Biochemist: The target is large ribosomal subunit protein uL29 from Planctomycetota: MQIMTSARNLREMSAEQLQFQLDEAQKALFDLRCKAASEKLETPSLVRRARREIARIKTVLRLQELAKV

The starting nanobody, numbered sequentially along its chain, is: QVQLVESGGGLVQAGGSLRLSCAASGLDISFYDMAWFRRAPGKEREFVAAITGPRGITYYADSVKGRFTISRDHAKNTVSLQMNSLRPEDTAVYYCAASFLAPRPGIRRPEAYEYWGQGTRVTVSA

The two are predicted to dock like this:
């Protein structure tokens, strides 16, 4: 088992850490789309990784919200 | 093909300064979290500093806060570590590392990083 896989476990993160990670991923996606438009670069894999990360973070945040007392 | 090449290491007397550079090719540092780790002989890799790709947020190990500064040069696609007030305990091989969107508690852990340089040796003499 690789520790990198464990280190990406979003369920261990607090809501504040998740929101911070979400902001980082959204900024990355915005910048990647701006670069692709202006330079016609082939960055589809990073865009896909950013979109996947954003979706996972939003899911974990929603589950944490539903678990509040 | 991603390659990270560190440079700027050397021998310096205690209290002195060095500036390390990490030249990246095959990736754009603007999108990657970049970090410096170090390894003293017989020890495990120790986190030194990191800078996030998207917003440029910096993190430092407590042992280097106020003495070391991580920075980026996007035009040269390089990450630098300015090391001031060097001490003999800073003696180590310094490694540059990169990862896309490293998780926040993991940004200080070597396991979060996908790419690694070969290292540059820093020796601080009394």
């Amino acid at each position: 088992m690789q520790i990198m896989t464990s280190a990406r476990n979003l369920r261990e993160m607090s809501a504040e850490q998740l929101q911070f990670q979400l902001d980082e991923a959204q900024k990355a996606l915005f910048d990647l789309r701006c670069k692709a438009a202006s330079e016609k670069l082939e960055t589809p894999s990073l865009v896909r990784r950013a979109r996947r990360e954003i979706a996972r973070i939003k899911t974990v945040l929603r589950l944490q919200e539903l678990a509040k007392v | 093909q991603v390659q990270l090449v560190e440079s700027g290491g050397g021998l310096v007397q205690a209290g002195g300064s060095l500036r390390l550079s990490c030249a990246a090719s095959g990736l754009d540092i603007s999108f990657y979290d970049m970090a410096w780790f170090r390894r003293a002989p017989g020890k495990e890799r120790e986190f030194v500093a990191a800078i996030t790709g998207p917003r440029g947020i910096t993190y430092y190990a407590d042992s280097v806060k106020g003495r070391f500064t991580i920075s980026r040069d996007h035009a040269k696609n390089t990450v630098s570590l300015q090391m001031n007030s060097l001490r003999p305990e800073d003696t180590a091989v310094y490694y540059c590392a990169a990862s896309f969107l490293a998780p926040r508690p993991g940004i200080r852990r070597p396991e979060a990083y996908e790419y690694w340089g070969q290292g540059t040796r820093v020796t601080v003499s009394a």

Structural biologist: Every structure and binding outcome here is a prediction from a modelled interface, not a measurement.

Biochemist: What does F31L do? Binder F31, in CDR1, rests against target D31, L32 and K35.

Structural biologist: It is predicted to strengthen binding and becomes the parent sequence. Leucine keeps target L32 and K35 but leaves D31, perhaps sparing that carboxylate a nonpolar neighbour. Binder R55 also gains a salt bridge to target D23.

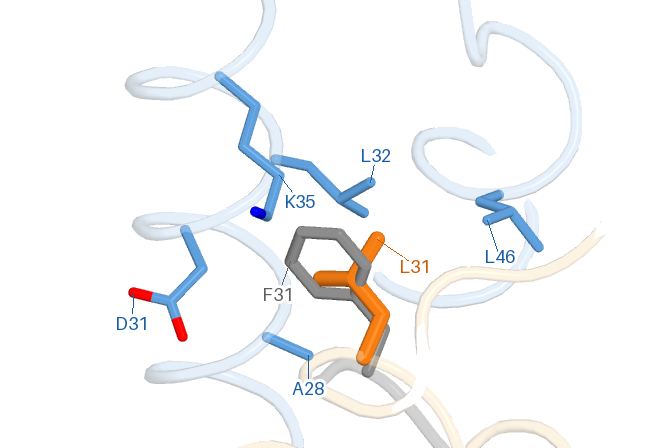
F31L near target D31, L32 and K35, with the old side chain gray, the new orange and target residues blue. Dashes in these pictures mark polar contacts in a single prediction; only those that persist from model to model count as bonds in the text.

Biochemist: And T52K/I57K/A112W? In CDR2, T52 hydrogen-bonds to target E24 and I57 touches target F20; A112, in CDR3, has no steady partner.

Structural biologist: Predicted binding is weaker, so the parent stays. W112 reaches target S6 and N9, but K52 loses the hydrogen bond and K57 leaves F20. Those losses may outweigh the gain.

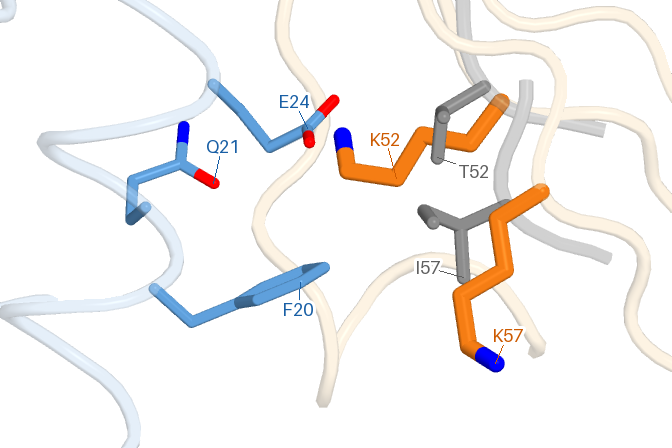
T52K and I57K beside target F20, Q21 and E24.

Biochemist: What about I57R/P103Y? I57 lies against target F20, while P103, in CDR3, only grazes target Q21.

Structural biologist: The modelled interface improves, and both carry forward. R57 keeps F20 and forms a salt bridge with target E24, while Y103 reaches target N9 and M13. Arginine plausibly suits an aromatic ring beside an acid, though either substitution could be responsible.

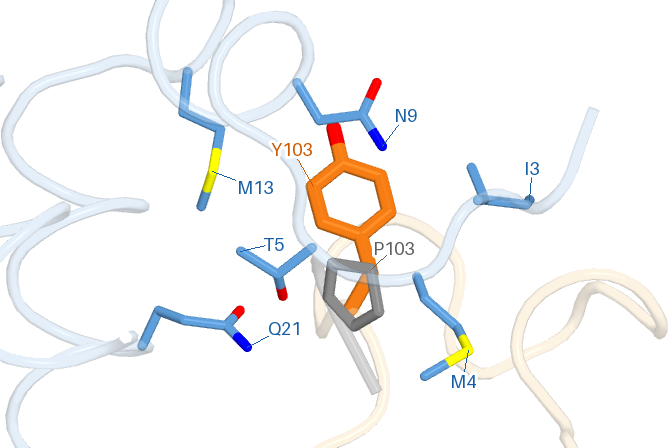
P103Y with target N9, M13 and Q21.

Biochemist: Next is P54N/A102V. P54 touches target K27 and A28, with a backbone hydrogen bond to K27; A102's backbone bonds to target Q21.

Structural biologist: A large predicted loss, so the parent stands. V102 keeps its bond, but N54 only skims the helix, and binder F100 and L101 lose target A28. Looser packing there may be the cause.

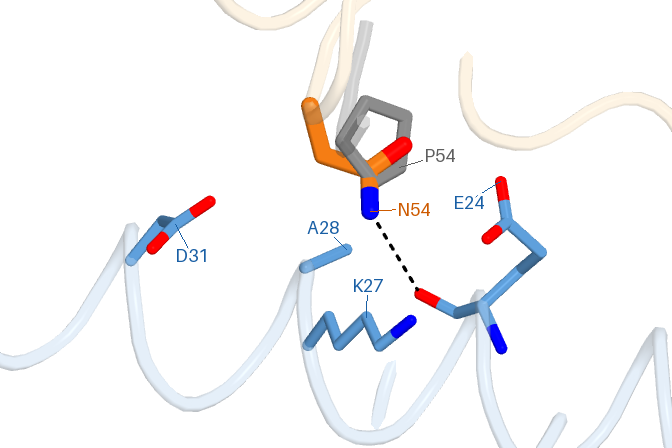
P54N beside target E24, K27 and A28.

Biochemist: And P54N/A102V/G106L, the same pair plus a change at binder G106, which has no steady contact?

Structural biologist: This mutant is expected to enhance affinity and becomes the parent. L106 meets target N9, N54 hydrogen-bonds to target E24 and K27, and Y103 gains target S6, L10 and Q21. Only G106L separates it from the previous mutant, so leucine probably helps seat CDR3.

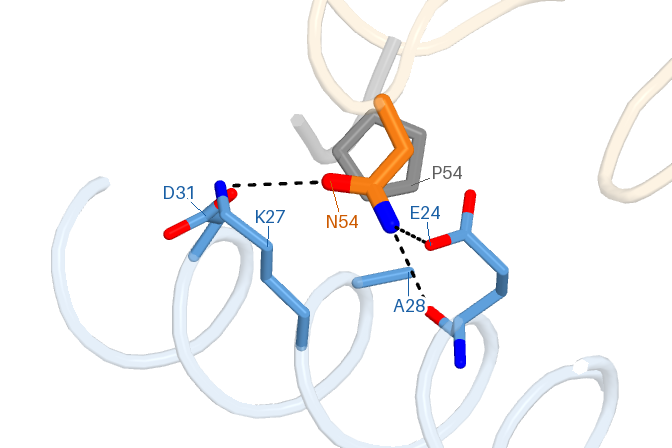
P54N with target E24, K27, A28 and D31.

Biochemist: How does Y32W/Y103E fare? Y32 touches target L46. Y103 lies among target S6, N9, L10 and Q21 and hydrogen-bonds to E53.

Structural biologist: The modelled interface deteriorates sharply, and neither is kept. W32 retains L46 and bonds to target E42. E103 bonds to N9 but brings a negative charge near E53, a likely source of repulsion.

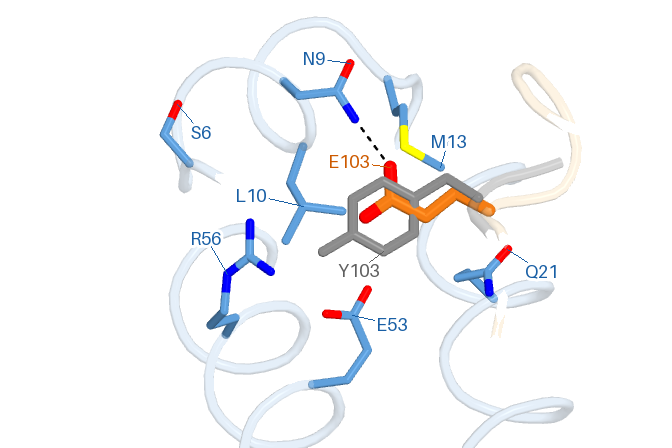
Y103E among target N9, L10, Q21 and E53.

Biochemist: What about Y103P alone, replacing that same tyrosine?

Structural biologist: Predicted binding is much weaker, so tyrosine stays. Proline touches target T5 and M13 instead, and binder N54 loses its bond to target K27. This parent seems to rely on the tyrosine's contacts, perhaps also for positioning CDR2.

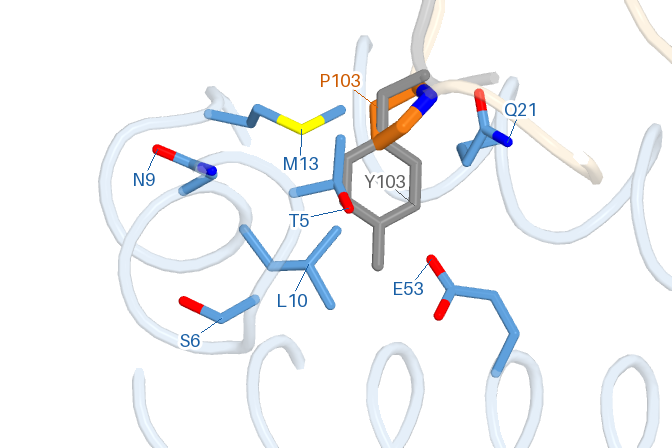
Y103P near target T5, M13 and E53.

Biochemist: And N54D/R55K/L106I? N54 bonds to target E24 and K27, R55 pairs with E24, and L106 touches target N9.

Structural biologist: It is expected to reduce affinity greatly and is dropped. D54 puts an acid beside E24, K55 has no steady partner, and I106 only brushes N9. Trading attraction to E24 for repulsion probably contributes.

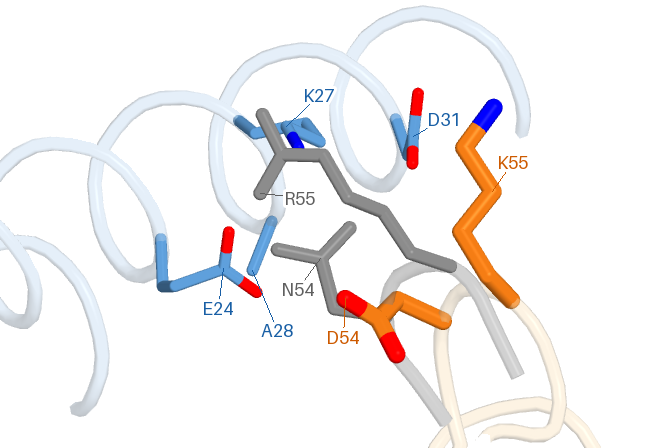
N54D and R55K beside target E24 and K27.

Biochemist: What happens with Y32I/F100W/E114D? Y32 touches target L46, F100 sits among target L32, L46, R49 and A50, and E114 pairs with R49.

Structural biologist: A large predicted loss leaves the parent unchanged. The binder has no reliable placement, so contacts cannot explain the result.

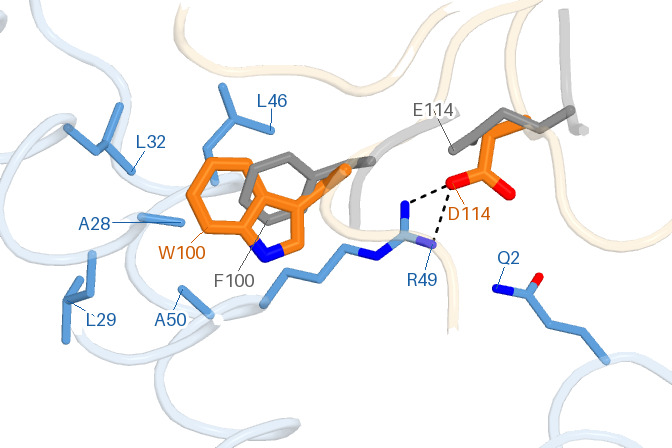
F100W and E114D with target L32, L46, R49 and A50.

Biochemist: And G53L, where the binder's glycine has no lasting contact?

Structural biologist: Predicted binding is about the same, so glycine stays. Leucine merely grazes target A28, apparently burying too little to matter.

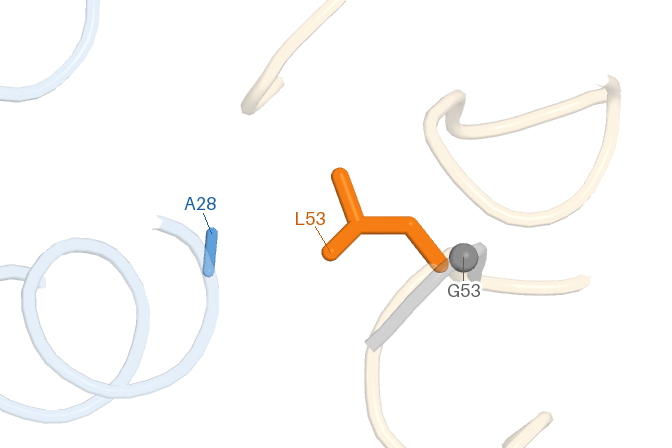
G53L beside target A28.

Biochemist: What of D28T? Binder D28 forms a salt bridge with target K35.

Structural biologist: Expected affinity hardly moves, and the parent stays. Threonine makes no steady contact, suggesting that this bridge contributes little, as is common for exposed charge pairs.

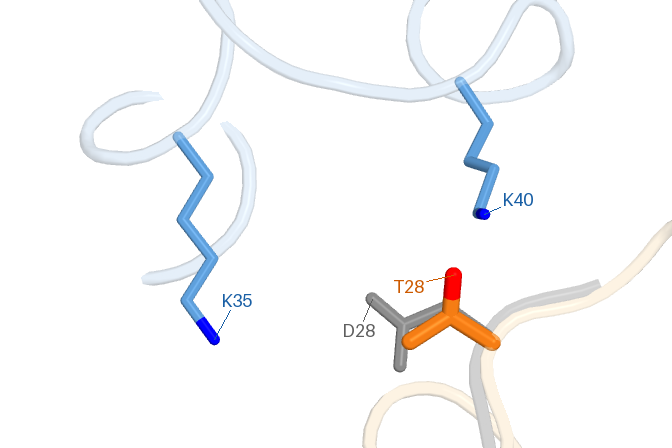
D28T near target K35 and K40.

Biochemist: How about L31F/N54V/Y103P? L31 touches target L32 and K35, N54 bonds to target E24 and K27, and Y103 bonds to target E53 amid its other contacts.

Structural biologist: There is little predicted change, and none is kept. F31 adds target D31, V54 fits against target E24, K27 and A28, and P103 touches target M13. Binder R57 regains target F20 and E24. The other substitutions together offset Y103P, possibly through valine's packing.

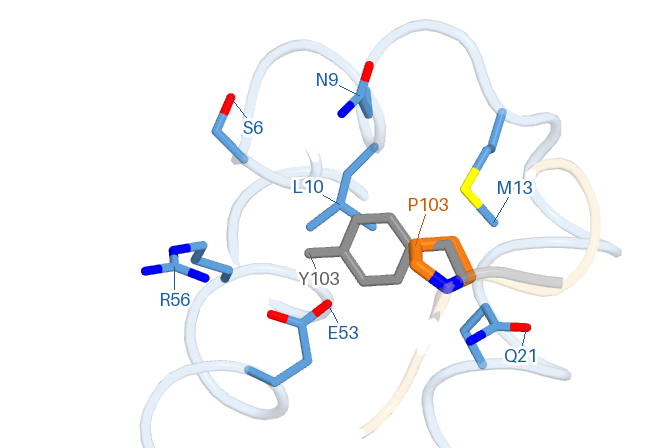
Y103P with target N9, M13, Q21 and E53.

Biochemist: And D28Q/Y103F/E114L? These binder residues bond to target K35, E53 and R49, respectively.

Structural biologist: It is predicted to weaken binding markedly and is discarded. Both salt bridges and the E53 bond disappear, F103 lies against target L10, M13, L18 and Q21, and the binder shifts, taking N54 off target E24. Losing several polar anchors together may allow that movement.

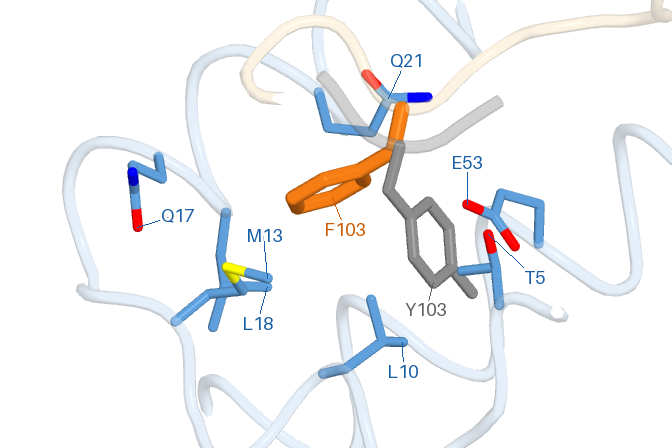
Y103F among target L10, M13, L18 and E53.

Biochemist: What does L31F/L106G do? L31 contacts target L32 and K35, and L106 contacts target N9.

Structural biologist: The modelled interface deteriorates greatly, so both leucines stay. F31 adds target D31 and L46, but G106 loses N9 and binder Y103 loses target S6. That fits a supporting role for L106, although this mutant doesn't isolate it.

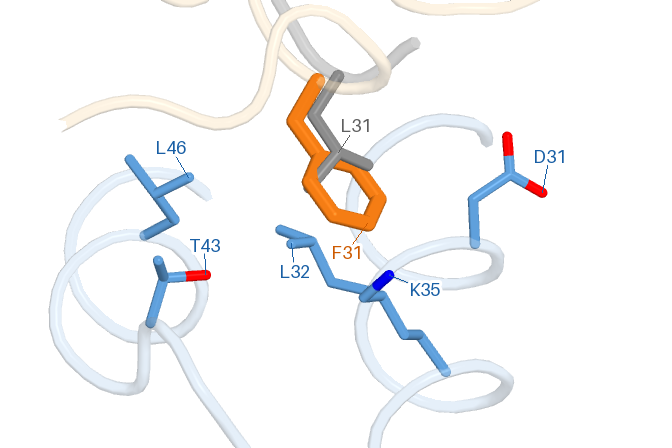
L31F near target D31, L32, K35 and L46.

Biochemist: And L31D/N54V? L31 rests on target L32 and K35, while N54 hydrogen-bonds to target E24 and K27.

Structural biologist: A predicted gain, and both enter the parent sequence. Binder D31 forms a salt bridge with K35 and touches target L46. V54 lies against target E24, K27 and A28, and R57 recovers target F20 and its bridge to E24. Charge pairing and compact packing may both help.

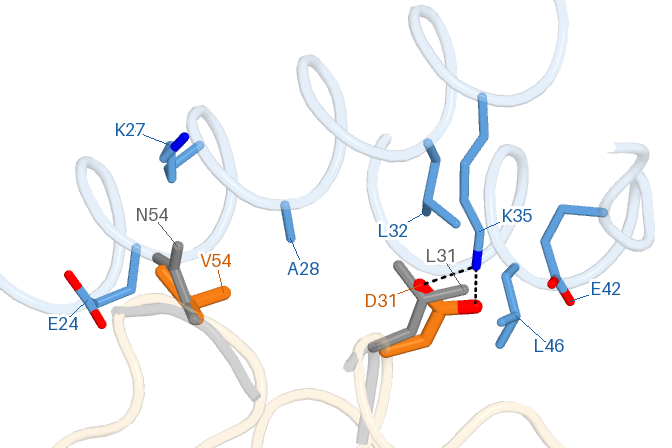
N54V and L31D with target E24, K27, A28, K35 and L46.

Biochemist: What about D31K/Y32M/R55S? Binder D31 pairs with target K35, Y32 touches target L46, and R55 pairs with target E24.

Structural biologist: Predicted binding is far weaker, so the parent stands. K31 pairs with target D31 instead, M32 loses contact, and S55 scarcely reaches E24. Binder R57 also loses its partners. One new bridge apparently cannot repay all that.

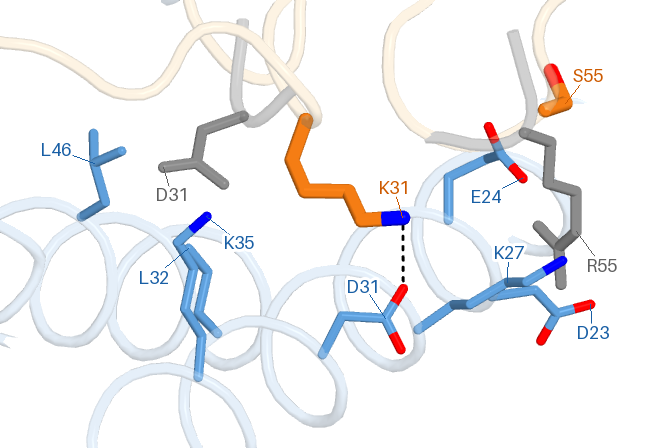
D31K and R55S near target E24, D31 and K35.

Biochemist: And D31V/F100L? Binder D31 bridges to target K35, and F100 nestles among target L32, L46, R49 and A50.

Structural biologist: It is expected to reduce affinity and isn't kept. V31 touches L32 and K35 without a charge pair, and L100 retains only R49. Leucine probably underfills the patch, though the lost bridge may also count.

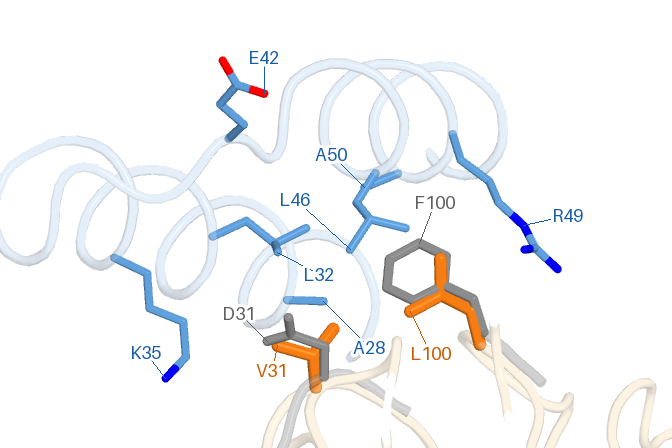
F100L and D31V with target L32, K35, L46 and R49.

Biochemist: How does Y103G fare? Y103 still contacts target S6, N9, L10, Q21 and E53.

Structural biologist: Predicted binding is essentially unchanged, and tyrosine stays. Glycine only brushes Q21, while binder S30 bonds to target K35 and R55 to target D23. The contacts don't readily explain this tolerance; perhaps binder D31 and V54 lessen reliance on tyrosine.

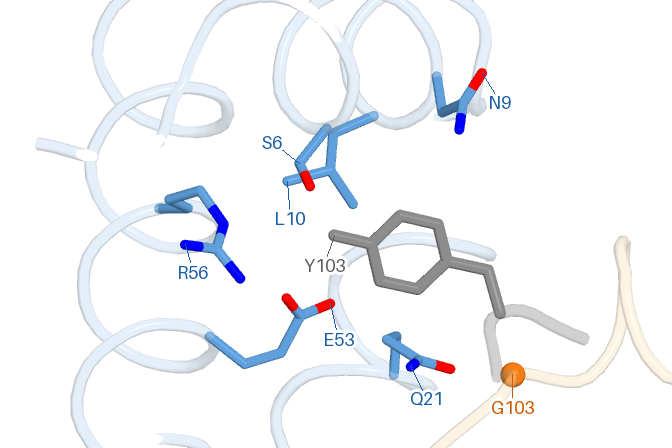
Y103G among target S6, N9, L10, Q21 and E53.

Biochemist: And L106I, where the binder's leucine touches target N9?

Structural biologist: Expected affinity is similar, so leucine stays. Isoleucine only skims target M1 and N9, suggesting that close contact with N9 is dispensable here.

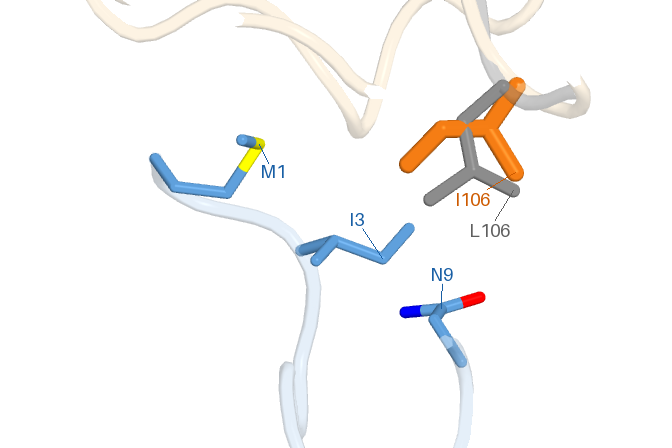
L106I near target M1, I3 and N9.

Biochemist: Which design is best overall, and what does this target want?

Structural biologist: The L31D/N54V mutant, carrying F31D/P54V/I57R/A102V/P103Y/G106L relative to the start, has a confidently modelled interface and much stronger predicted binding than the starting nanobody: QVQLVESGGGLVQAGGSLRLSCAASGLDISDYDMAWFRRAPGKEREFVAAITGVRGRTYYADSVKGRFTISRDHAKNTVSLQMNSLRPEDTAVYYCAASFLVYRPLIRRPEAYEYWGQGTRVTVSA

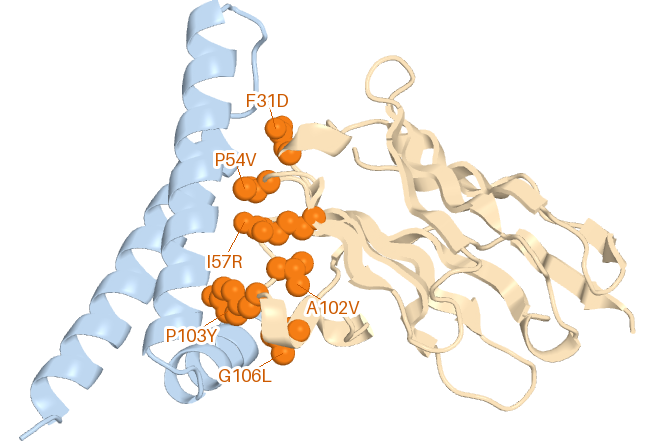
The final complex, target pale blue and binder pale orange, with side chains changed from the start as orange spheres.

Structural biologist: The predictions favor a hydrophobic centre flanked by matched charges. In CDR3, F100 covers target L32, L46, R49 and A50, L101 lies against target A25, A28 and A50, and E114 pairs with target R49. In CDR2, they favor compact valine at 54 and arginines at 55 and 57 around target E24. In CDR1, aspartate at 31 faces target K35, with Y32 against target L46. Most of these preferences are inferred from combined substitutions, and L101 is never varied.

Binder position 106 favors leucine over glycine, with isoleucine tolerated in the final design. Tyrosine at 103 matters in some backgrounds but can give way to glycine in the final one, while D28T and G53L make little predicted difference. The predictions argue against acids at binder 54 or 103, near target E24 and E53, against stripping several polar anchors together, and, tentatively, against changing the size of F100.